Editing an antibody Fv against a bacterial DUF2019 protein

A phenylalanine on one helix of the target, a bacterial DUF2019 domain-containing protein, lies where the VH and VL domains of our antibody Fv meet the target surface. A methionine sits one turn along, and polar and positively charged side chains surround the pair. All structures and binding outcomes here are computed estimates of interface quality, and none has been tested by experiment.

The target sequence is: MTIDEIKIAYRMHATAHGKATMTGDYKAANRSHDELVALVPVMRSFGEAGTAALRELTEDADEAVVCWSATHLLASDEGKALGALEPLARKPGPIGFNAKMVIQQWKKGELPLP

The starting Fv is: VH: QVQLVQSGAEVKKPGESVKVSCKASGYTYTNYFIHWVRQAPGQGLEWMGWIIFLYLSAQYNEKFKGRVTITADKSTSTAYMELSSLRSEDTAVYYCARQDYSGLYWGQGTTVTVSS VL: DIQMTQSPSSLSASVGDRVTITCKASQNIDSYLAWYQQKPGKAPKLLISSASTLQSGVPSRFSGSGSGTDFTLTISSLQPEDFATYFCQQDYDFTATFGQGTKVEIK

This is the structural model for those sequences.
């Protein structure tokens, strides 16, 4: 896969995860979660191009895409990642809750990243 | 709908251990603190700790640290709470509760009676 | 740790009365507070999330208010099925700290 194909797939799965989370479709949410986690080693194999793709994804219009990509960006660019997560964590609902949890676990050193 | 089903009632002697299970169904990976909370007869709710299934990461109330172990098996979607060195004051109903963005959703409770 | 102090610890009231229960947090918890109803022999039931959001299926006579450190649960017209113990719970830092409970008894 090219880096552009990986970004498209990442955005698609993150959007699907956000929709499934909002509707309570746990099977679809868990499937999308697994697909996103599986893309991280592939993106990492592109080195800085993979990191740059994650940075770009943190500026997406879809908050689920922002939350996922910022989470995966934490180890490579903490400042950019937290800058994207902190505004989300102040919002009500499932994405805000997930962002709040990610920030808390990261600051404790307990957030496992793929 | 997430459902939590706990293991059955236990009768124990002082000094023994108890392990309570909590099977979760219908949950998503990204919204799961499973809390353990106990309630002694006529008393309030006392938080014991939680586990995140996704990470298998647990935290404990300092009061119980050293006596409580919270674990989970992702393949069976089951959380466990084990309390060791039981005393009569550990007699309580033990609840698991799923936390999401809206609050806690509780299992049916497991009565643990510690008597000599 | 965040401590939650509930008052009163118990009260007796008649059907139709307005009942008010308060909960105080030891620090600012914004609106991260939930209210639960517990009947004898049953697990607690979530009534109100985020200080004021009524859960589906909960009668409209229940309401919550407050933010910061001071919170209130109100039952506008007490019904026979409302005798129960009520708990507040902070949802701010994921440590699930509860108030000591308020037992509501129907005269």
């Amino acid at each position: 896969m090219t880096i552009d194909e990986i970004k498209i797939a990442y955005r698609m799965h993150a959007t699907a995860h956000g929709k499934a989370t909002m509707t309570g479709d746990y099977k679809a949410a868990n499937r999308s979660h697994d697909e996103l986690v599986a893309l991280v080693p592939v993106m990492r194999s592109f080195g800085e191009a993979g990191t740059a793709a994650l940075r770009e994804l943190t500026e997406d219009a879809d908050e689920a895409v922002v939350c996922w990509s910022a989470t995966h960006l934490l180890a490579s660019d903490e400042g950019k990642a937290l800058g994207a997560l902190e505004p989300l964590a102040r919002k009500p609902g499932p994405i805000g809750f997930n962002a709040k949890m990610v920030i808390q676990q990261w600051k404790k050193g307990e957030l496992p990243l793929p | 709908q997430v459902q939590l089903v706990q293991s059955g009632a236990e009768v124990k002697k002082p000094g023994e251990s108890v392990k309570v299970s909590c099977k979760a169904s219908g949950y998503t990976y990204t919204n799961y603190f499973i809390h353990w909370v106990r309630q002694a007869p006529g008393q309030g709710l006392e938080w014991m700790g939680w586990i995140i299934f996704l990470y298998l990461s647990a935290q404990y109330n300092e009061k119980f640290k050293g006596r409580v172990t919270i674990t989970a098996d992702k393949s069976t979607s089951t959380a466990y709470m084990e309390l060791s060195s039981l005393r009569s004051e550990d007699t309580a109903v033990y609840y698991c509760a799923r936390q999401d963005y809206s609050g806690l959703y509780w299992g049916q409770g497991t009565t643990v009676t510690v008597s000599s | 740790d965040i401590q939650m102090t509930q008052s009163p610890s118990s009260l007796s009231a008649s059907v139709g009365d307005r009942v008010t229960i308060t909960c105080k947090a030891s620090q600012n918890i914004d609106s991260y507070l939930a209210w639960y109803q517990q009947k004898p022999g049953k697990a607690p039931k979530l009534l109100i999330s985020s200080a004021s959001t009524l859960q589906s299926g909960v009668p409209s006579r229940f309401s919550g208010s407050g933010s910061g450190t001071d919170f209130t649960l109100t039952i506008s017209s007490l019904q026979p099925e409302d005798f129960a113990t009520y708990f507040c719970q902070q949802d701010y830092d994921f440590t699930a700290t509860f108030g000591q409970g308020t037992k509501v008894e129907i005269k």

Numbering runs sequentially along each chain and follows no antibody scheme. Binder residues carry VH or VL, and residues without a chain label belong to the target. The phenylalanine is F97 and the methionine is M101. In the starting model, VH F33 and VL F94 rest against both, while VH Q99 and VH Y101 also meet F97. CDR-H1 reaches toward Y26, N30 and H33, CDR-H2 covers Q105, L111 and P112, and CDR-L3 makes backbone hydrogen bonds to K100 and Q104. Each mutant is built on the best design so far, and its edits are carried forward only if it improves on that design.

Our model estimates that VH Y29H/D100Y diminishes binding. In CDR-H1, VH Y29 lies against N30 and H33 and makes a backbone hydrogen bond to N30, whereas the histidine only grazes N30. In CDR-H3, VH Y100 meets P94, where the aspartate merely brushed F97. The pose shifts, and VH I52 loses Q105 while VL D91 loses its bond to K100. These losses plausibly outweigh the new contact, and we keep the starting design.

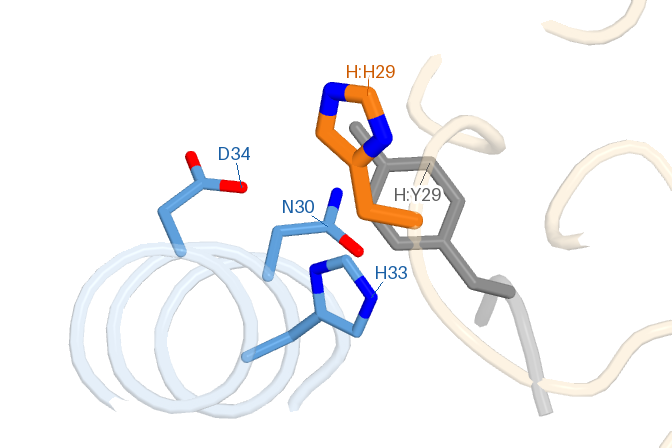
VH Y29H is shown near target N30, H33 and D34, with the old side chain in gray, the new one in orange and target residues in blue. Each close-up shows one of several predicted models, with close polar atoms joined by dashes; the description keeps to bonds found in a majority of the models.

The predicted outcome of VH Y27D/S57V with VL Y32K is a loss of binding. Beforehand, VH Y27 makes a backbone hydrogen bond to N30, VH S57 in CDR-H2 skims Q105 and E110, and VL Y32 in CDR-L1 skims A89 and K100. The mutant cannot be placed reliably, so its contacts are unknown. A lysine near K100 might be repelled, but that is conjecture.

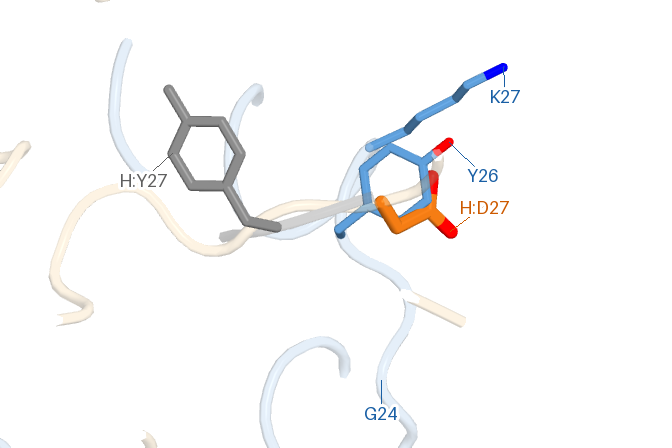
VH Y27D is laid onto the earlier design's pose, near target G24, Y26 and K27.

Relative to the best design so far, VH Y29H/S57T weakens the modelled association. This time the histidine keeps the tyrosine's contacts with N30 and H33, and the threonine stays as marginal to Q105 and E110 as the serine was. VH N31 even gains contact with M101, so the contacts do not explain the loss.

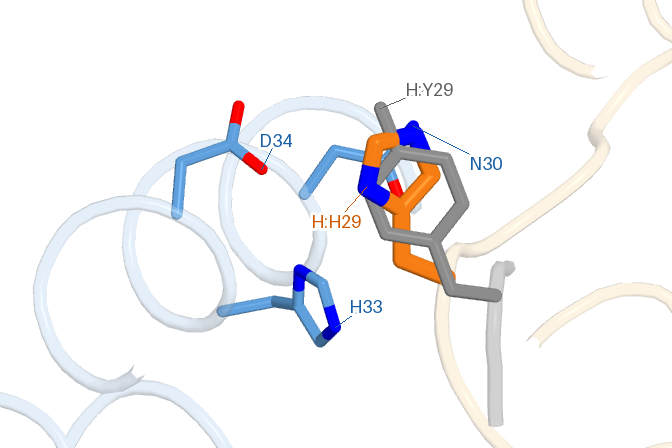
VH Y29H is shown with target N30, H33 and D34.

Our model estimates that VH T28L/Y29N reduces binding. VH T28 sits against Y26, but the leucine only brushes Y26 and N30. The asparagine gives up the tyrosine's hold on N30 and H33 for a faint touch on A29, and VH I52 parts from Q105. A looser CDR-H1 is a likely cause.

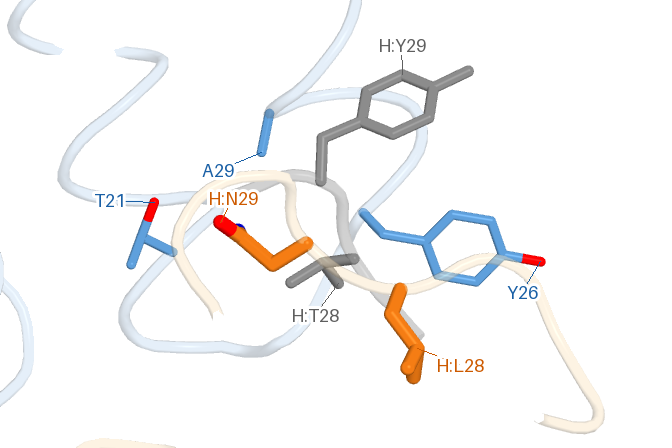
VH T28L/Y29N is shown near target T21, Y26 and A29, with the old binder laid onto the new pose.

The computed outcome of VH T28Q/Y29L with VL Y92I is a large loss of binding. The replaced VH residues contact Y26, N30 and H33, and VL Y92 makes a backbone hydrogen bond to K100. No dependable pose emerges for the mutant, so we cannot trace the loss to any one edit.

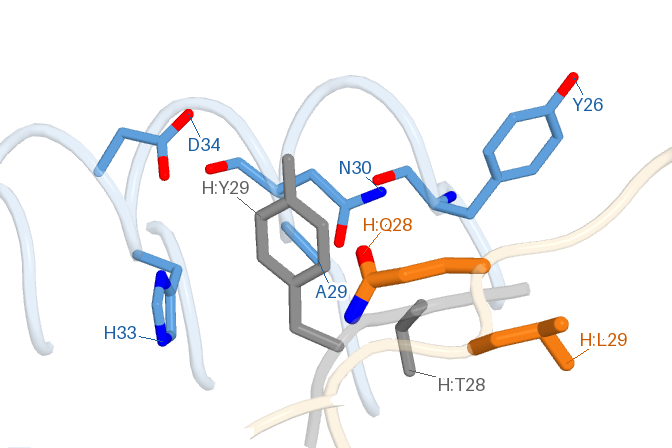
VH T28Q/Y29L is laid onto the earlier design's pose, near target Y26, N30 and H33.

Relative to the best design so far, VH N31P with VL Y32F strengthens the predicted association. VH N31 in CDR-H1 hardly reaches F97, while the proline settles against N98 and M101. Its nonpolar ring should suit the methionine and may stiffen the loop. Without its hydroxyl, the ring at VL 32 goes from skimming A89 and K100 to lying against R90, a common pairing of an aromatic with arginine. Either edit could be responsible, and both are carried forward.

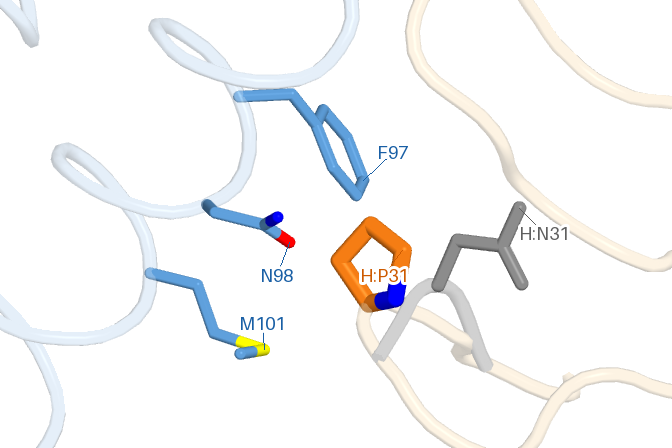
VH N31P is shown with target F97, N98 and M101.

Our model estimates that VH W50Y/I52L with VL Y92E greatly boosts binding. In CDR-H2, the tryptophan only grazes Q104, Q105 and K108, whereas the tyrosine hydrogen bonds to Q104 and K108. The leucine preserves the isoleucine's packing against M101 and Q105. In CDR-L3, the glutamate retains the backbone bond to K100 and adds a salt bridge with R90. Better partners for the polar rim probably account for the gain, though no edit is tested alone. This mutant becomes the best design so far.

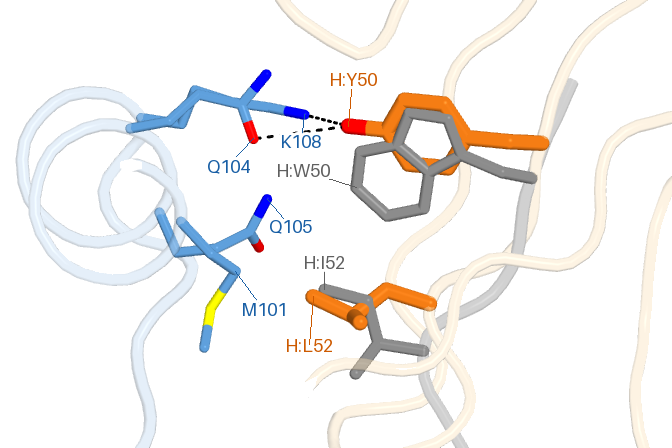
VH W50Y/I52L is shown with target M101, Q104, Q105 and K108.

The expected outcome of VH Y29W with VL F32S is a large loss of binding. VH Y29 by now only brushes N30, and the tryptophan restores packing and a backbone hydrogen bond there. The serine exchanges the ring's packing against R90 and K100 for a hydrogen bond to K100, which also gains a salt bridge from VL E92. The lost ring may matter more than these additions, or the bulky tryptophan may carry its own cost.

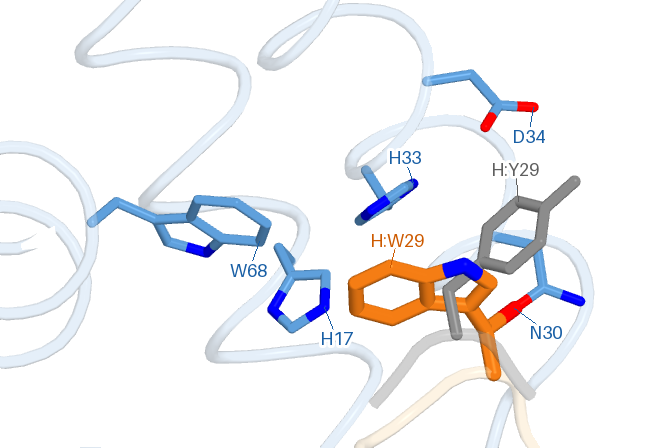
VH Y29W is shown with target H17, N30, H33, D34 and W68.

Relative to the best design so far, VH Y55H with VL F94Y sharply weakens the modelled association. VH Y55 spreads across M101, Q105, L111 and P112. The smaller histidine bonds to Q105 and meets E110 and P112, but leaves M101 and L111. Nearby, VH L54 gains P112, while VH S57 loses the hydrogen bonds it has come to make with Q105 and E110. VL Y94 keeps the phenylalanine's packing and adds bonds to the backbone of F97 and M101. New hydrogen bonds seem not to repay the disruption around CDR-H2.

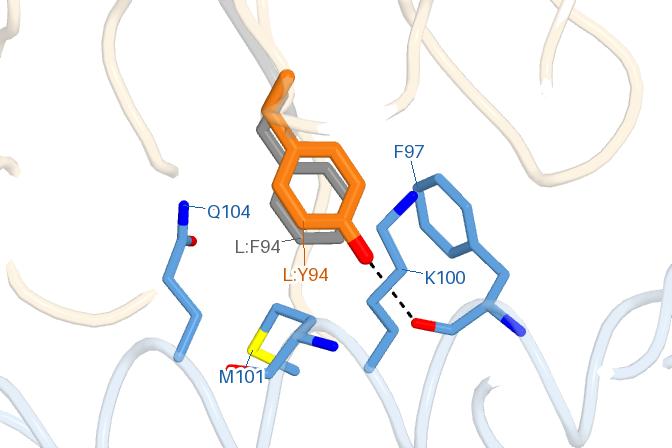
VL F94Y is shown with target F97, K100, M101 and Q104.

Our model estimates that VH Y27R/T28I/F33L greatly diminishes binding. VH Y27 and VH T28 both skim Y26 and N30. The arginine does likewise and just reaches D34, while the isoleucine finds no stable contact. VH L33 still meets F97 and M101, but it may fit them less well than an aromatic ring does. The contacts alone do not explain so large a loss.

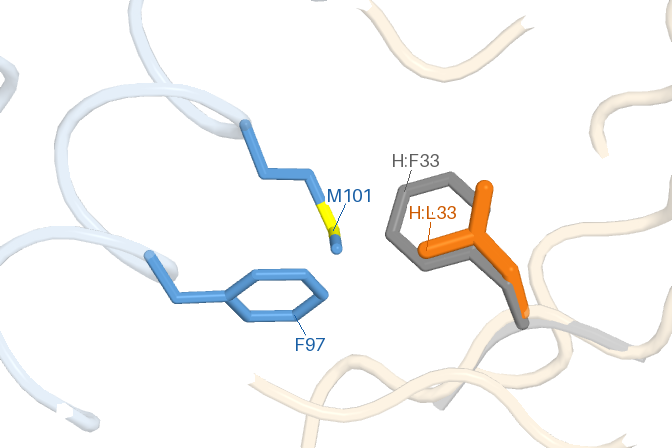
VH F33L is shown with target F97 and M101.

The predicted outcome of VH Y29F/Y101M is a large loss of binding. VH position 29 swaps a faint contact with N30 for one with G24. In CDR-H3, the methionine covers G93, P94 and F97, as the tyrosine did. A flat ring may suit this glycine and proline surface better than a flexible chain, although the contacts give no clear answer.

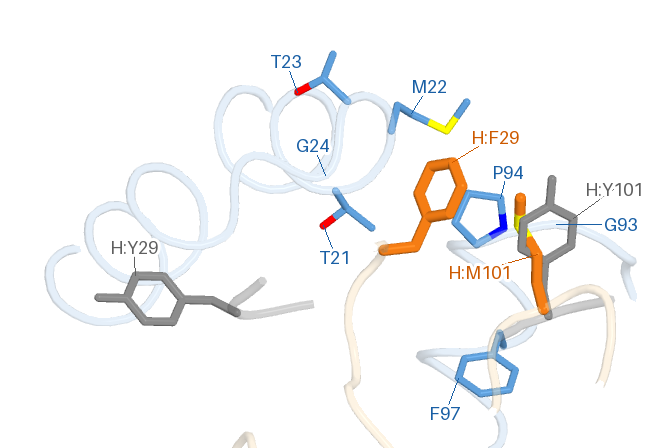
VH Y29F/Y101M is shown near target G24, G93, P94 and F97, with the old binder laid onto the new pose.

Relative to the best design so far, VH Y29Q/Y55M with VL E92Q greatly weakens the computed association. VH Q29 regains packing against N30 and H33 and the backbone bond to N30. The methionine keeps M101 and P112 but drops Q105 and L111. VL Q92 holds the backbone bond to K100, yet being neutral it cannot form the salt bridge with R90. Both the missing charge and the reduced packing are plausible causes.

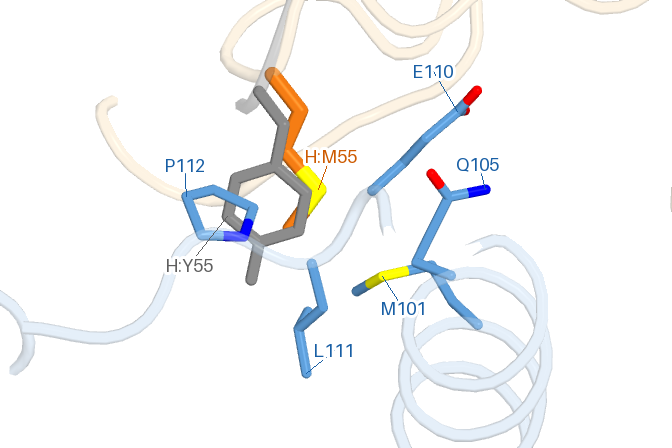
VH Y55M is shown with target M101, Q105, E110, L111 and P112.

Our model estimates that VH Y29S with VL F32W sharply reduces binding. Where the tyrosine only grazed N30, the serine nestles against N30 and H33, makes backbone bonds to them and hydrogen bonds to D34. VH T28 also bonds to N30. The tryptophan meets G96, F97 and K100 but abandons R90. This suggests that extra contacts around N30 do not make up for disturbing the ring beside R90.

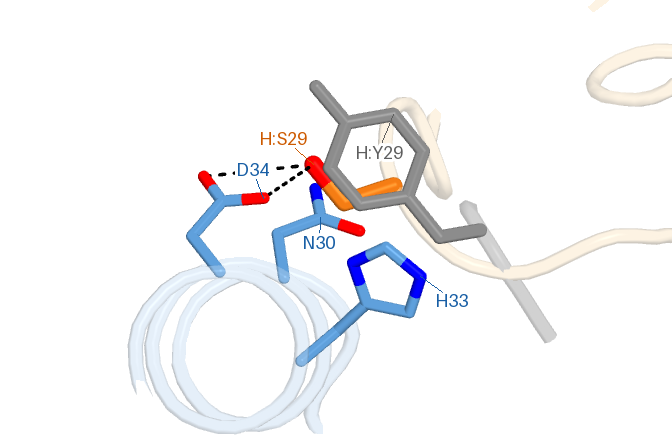
VH Y29S is shown with target N30, H33 and D34.

The modelled outcome of VH T28L with VL F94W is a large loss of binding. The leucine rests against Y26, which the threonine only skimmed. The tryptophan keeps the phenylalanine's partners, F97, K100, M101 and Q104, but VL F32 loses K100. The larger ring may crowd the centre of the site.

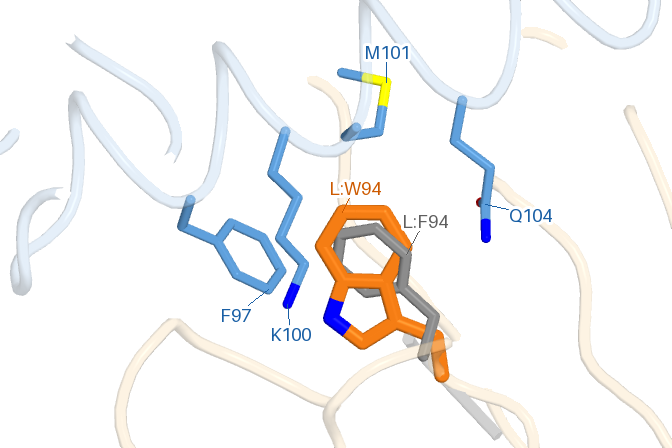
VL F94W is shown with target F97, K100, M101 and Q104.

Relative to the best design so far, VL F32H/D91H weakens the predicted association. VL H32 hydrogen bonds to K100 in place of packing against R90 and K100. VL position 91 remains at the edge of K100, and VH T28 gains contact with Y26. Lost packing may again be the cause, and removing an acid near a lysine could add to it.

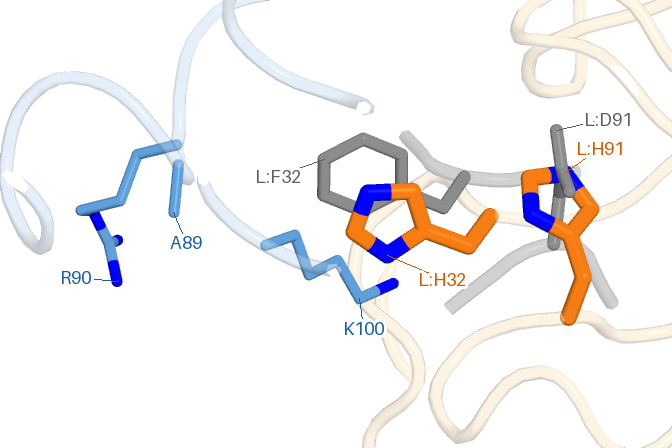
VL F32H/D91H is shown with target A89, R90 and K100.

Our model estimates that VH Y55H/Q99S/Y101D diminishes binding. The histidine bonds to Q105 and the backbone of E110 and lies against E110 and P112, but again leaves M101 and L111. The short serine scarcely reaches F97, which the glutamine pressed against, while the aspartate retains the tyrosine's contacts with G93, P94 and F97. VH L54 gains P112, but the bonds from VH Y50 to K108 and from VH S57 to Q105 disappear. Thinner cover over the nonpolar centre probably contributes to the loss.

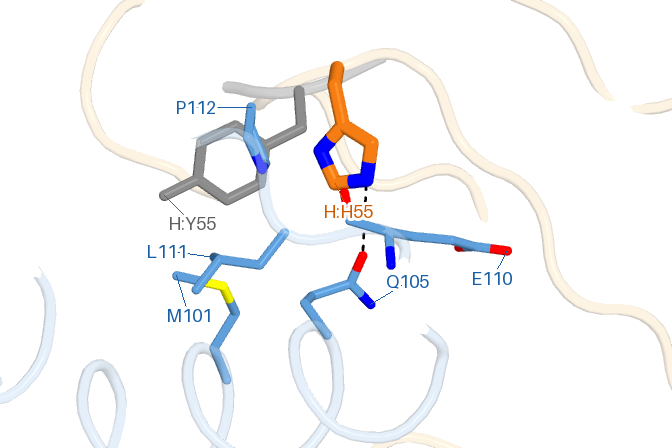
VH Y55H is shown with target M101, Q105, E110, L111 and P112.

The best design overall combines VH N31P/W50Y/I52L with VL Y32F/Y92E. It is predicted to bind far better than the starting Fv, and its interface is modelled with confidence.

Its sequence is: VH: QVQLVQSGAEVKKPGESVKVSCKASGYTYTPYFIHWVRQAPGQGLEWMGYILFLYLSAQYNEKFKGRVTITADKSTSTAYMELSSLRSEDTAVYYCARQDYSGLYWGQGTTVTVSS VL: DIQMTQSPSSLSASVGDRVTITCKASQNIDSFLAWYQQKPGKAPKLLISSASTLQSGVPSRFSGSGSGTDFTLTISSLQPEDFATYFCQQDEDFTATFGQGTKVEIK

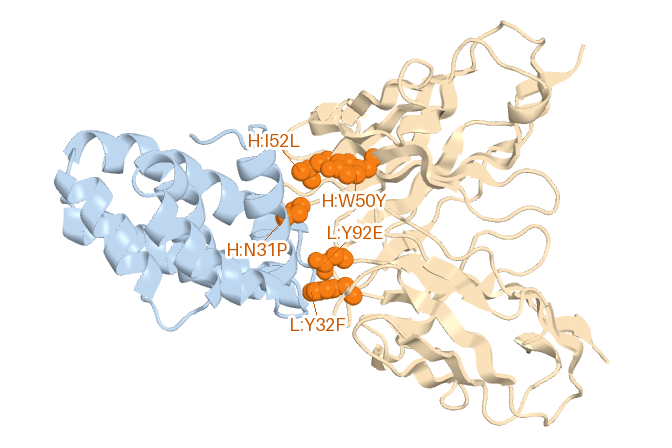
The whole final complex is shown with the target in pale blue, the binder in pale orange and the side chains that differ from the start as orange spheres.

For this target, the predictions favor a close, largely nonpolar fit around F97 and M101. Phenylalanines at VH 33 and VL 94 contact both, VH P31 and VH L52 flank M101, and VH Q99 reaches F97. Tyrosines extend the cover on either side, with VH Y101 over G93 and P94 and VH Y55 spanning M101, Q105, L111 and P112. At the rim, the predictions favor matched polar partners: VH Y50 for Q104 and K108, VH S57 for Q105 and E110, and the acidic VL D30 and VL E92 for R90. A phenylalanine at VL 32 lies against both R90 and K100.

Because every mutant carries several edits, the warnings for single positions are inferences. The predictions argue against moving VL 32 off R90, neutralizing VL E92, enlarging VL F94, or replacing the rings at VH 33, 55 and 101 with smaller or more flexible side chains. Every mutant that replaces VH Y29 also fares worse, even when it gains contacts near N30. They favor new hydrogen bonds and salt bridges where the existing packing stays intact.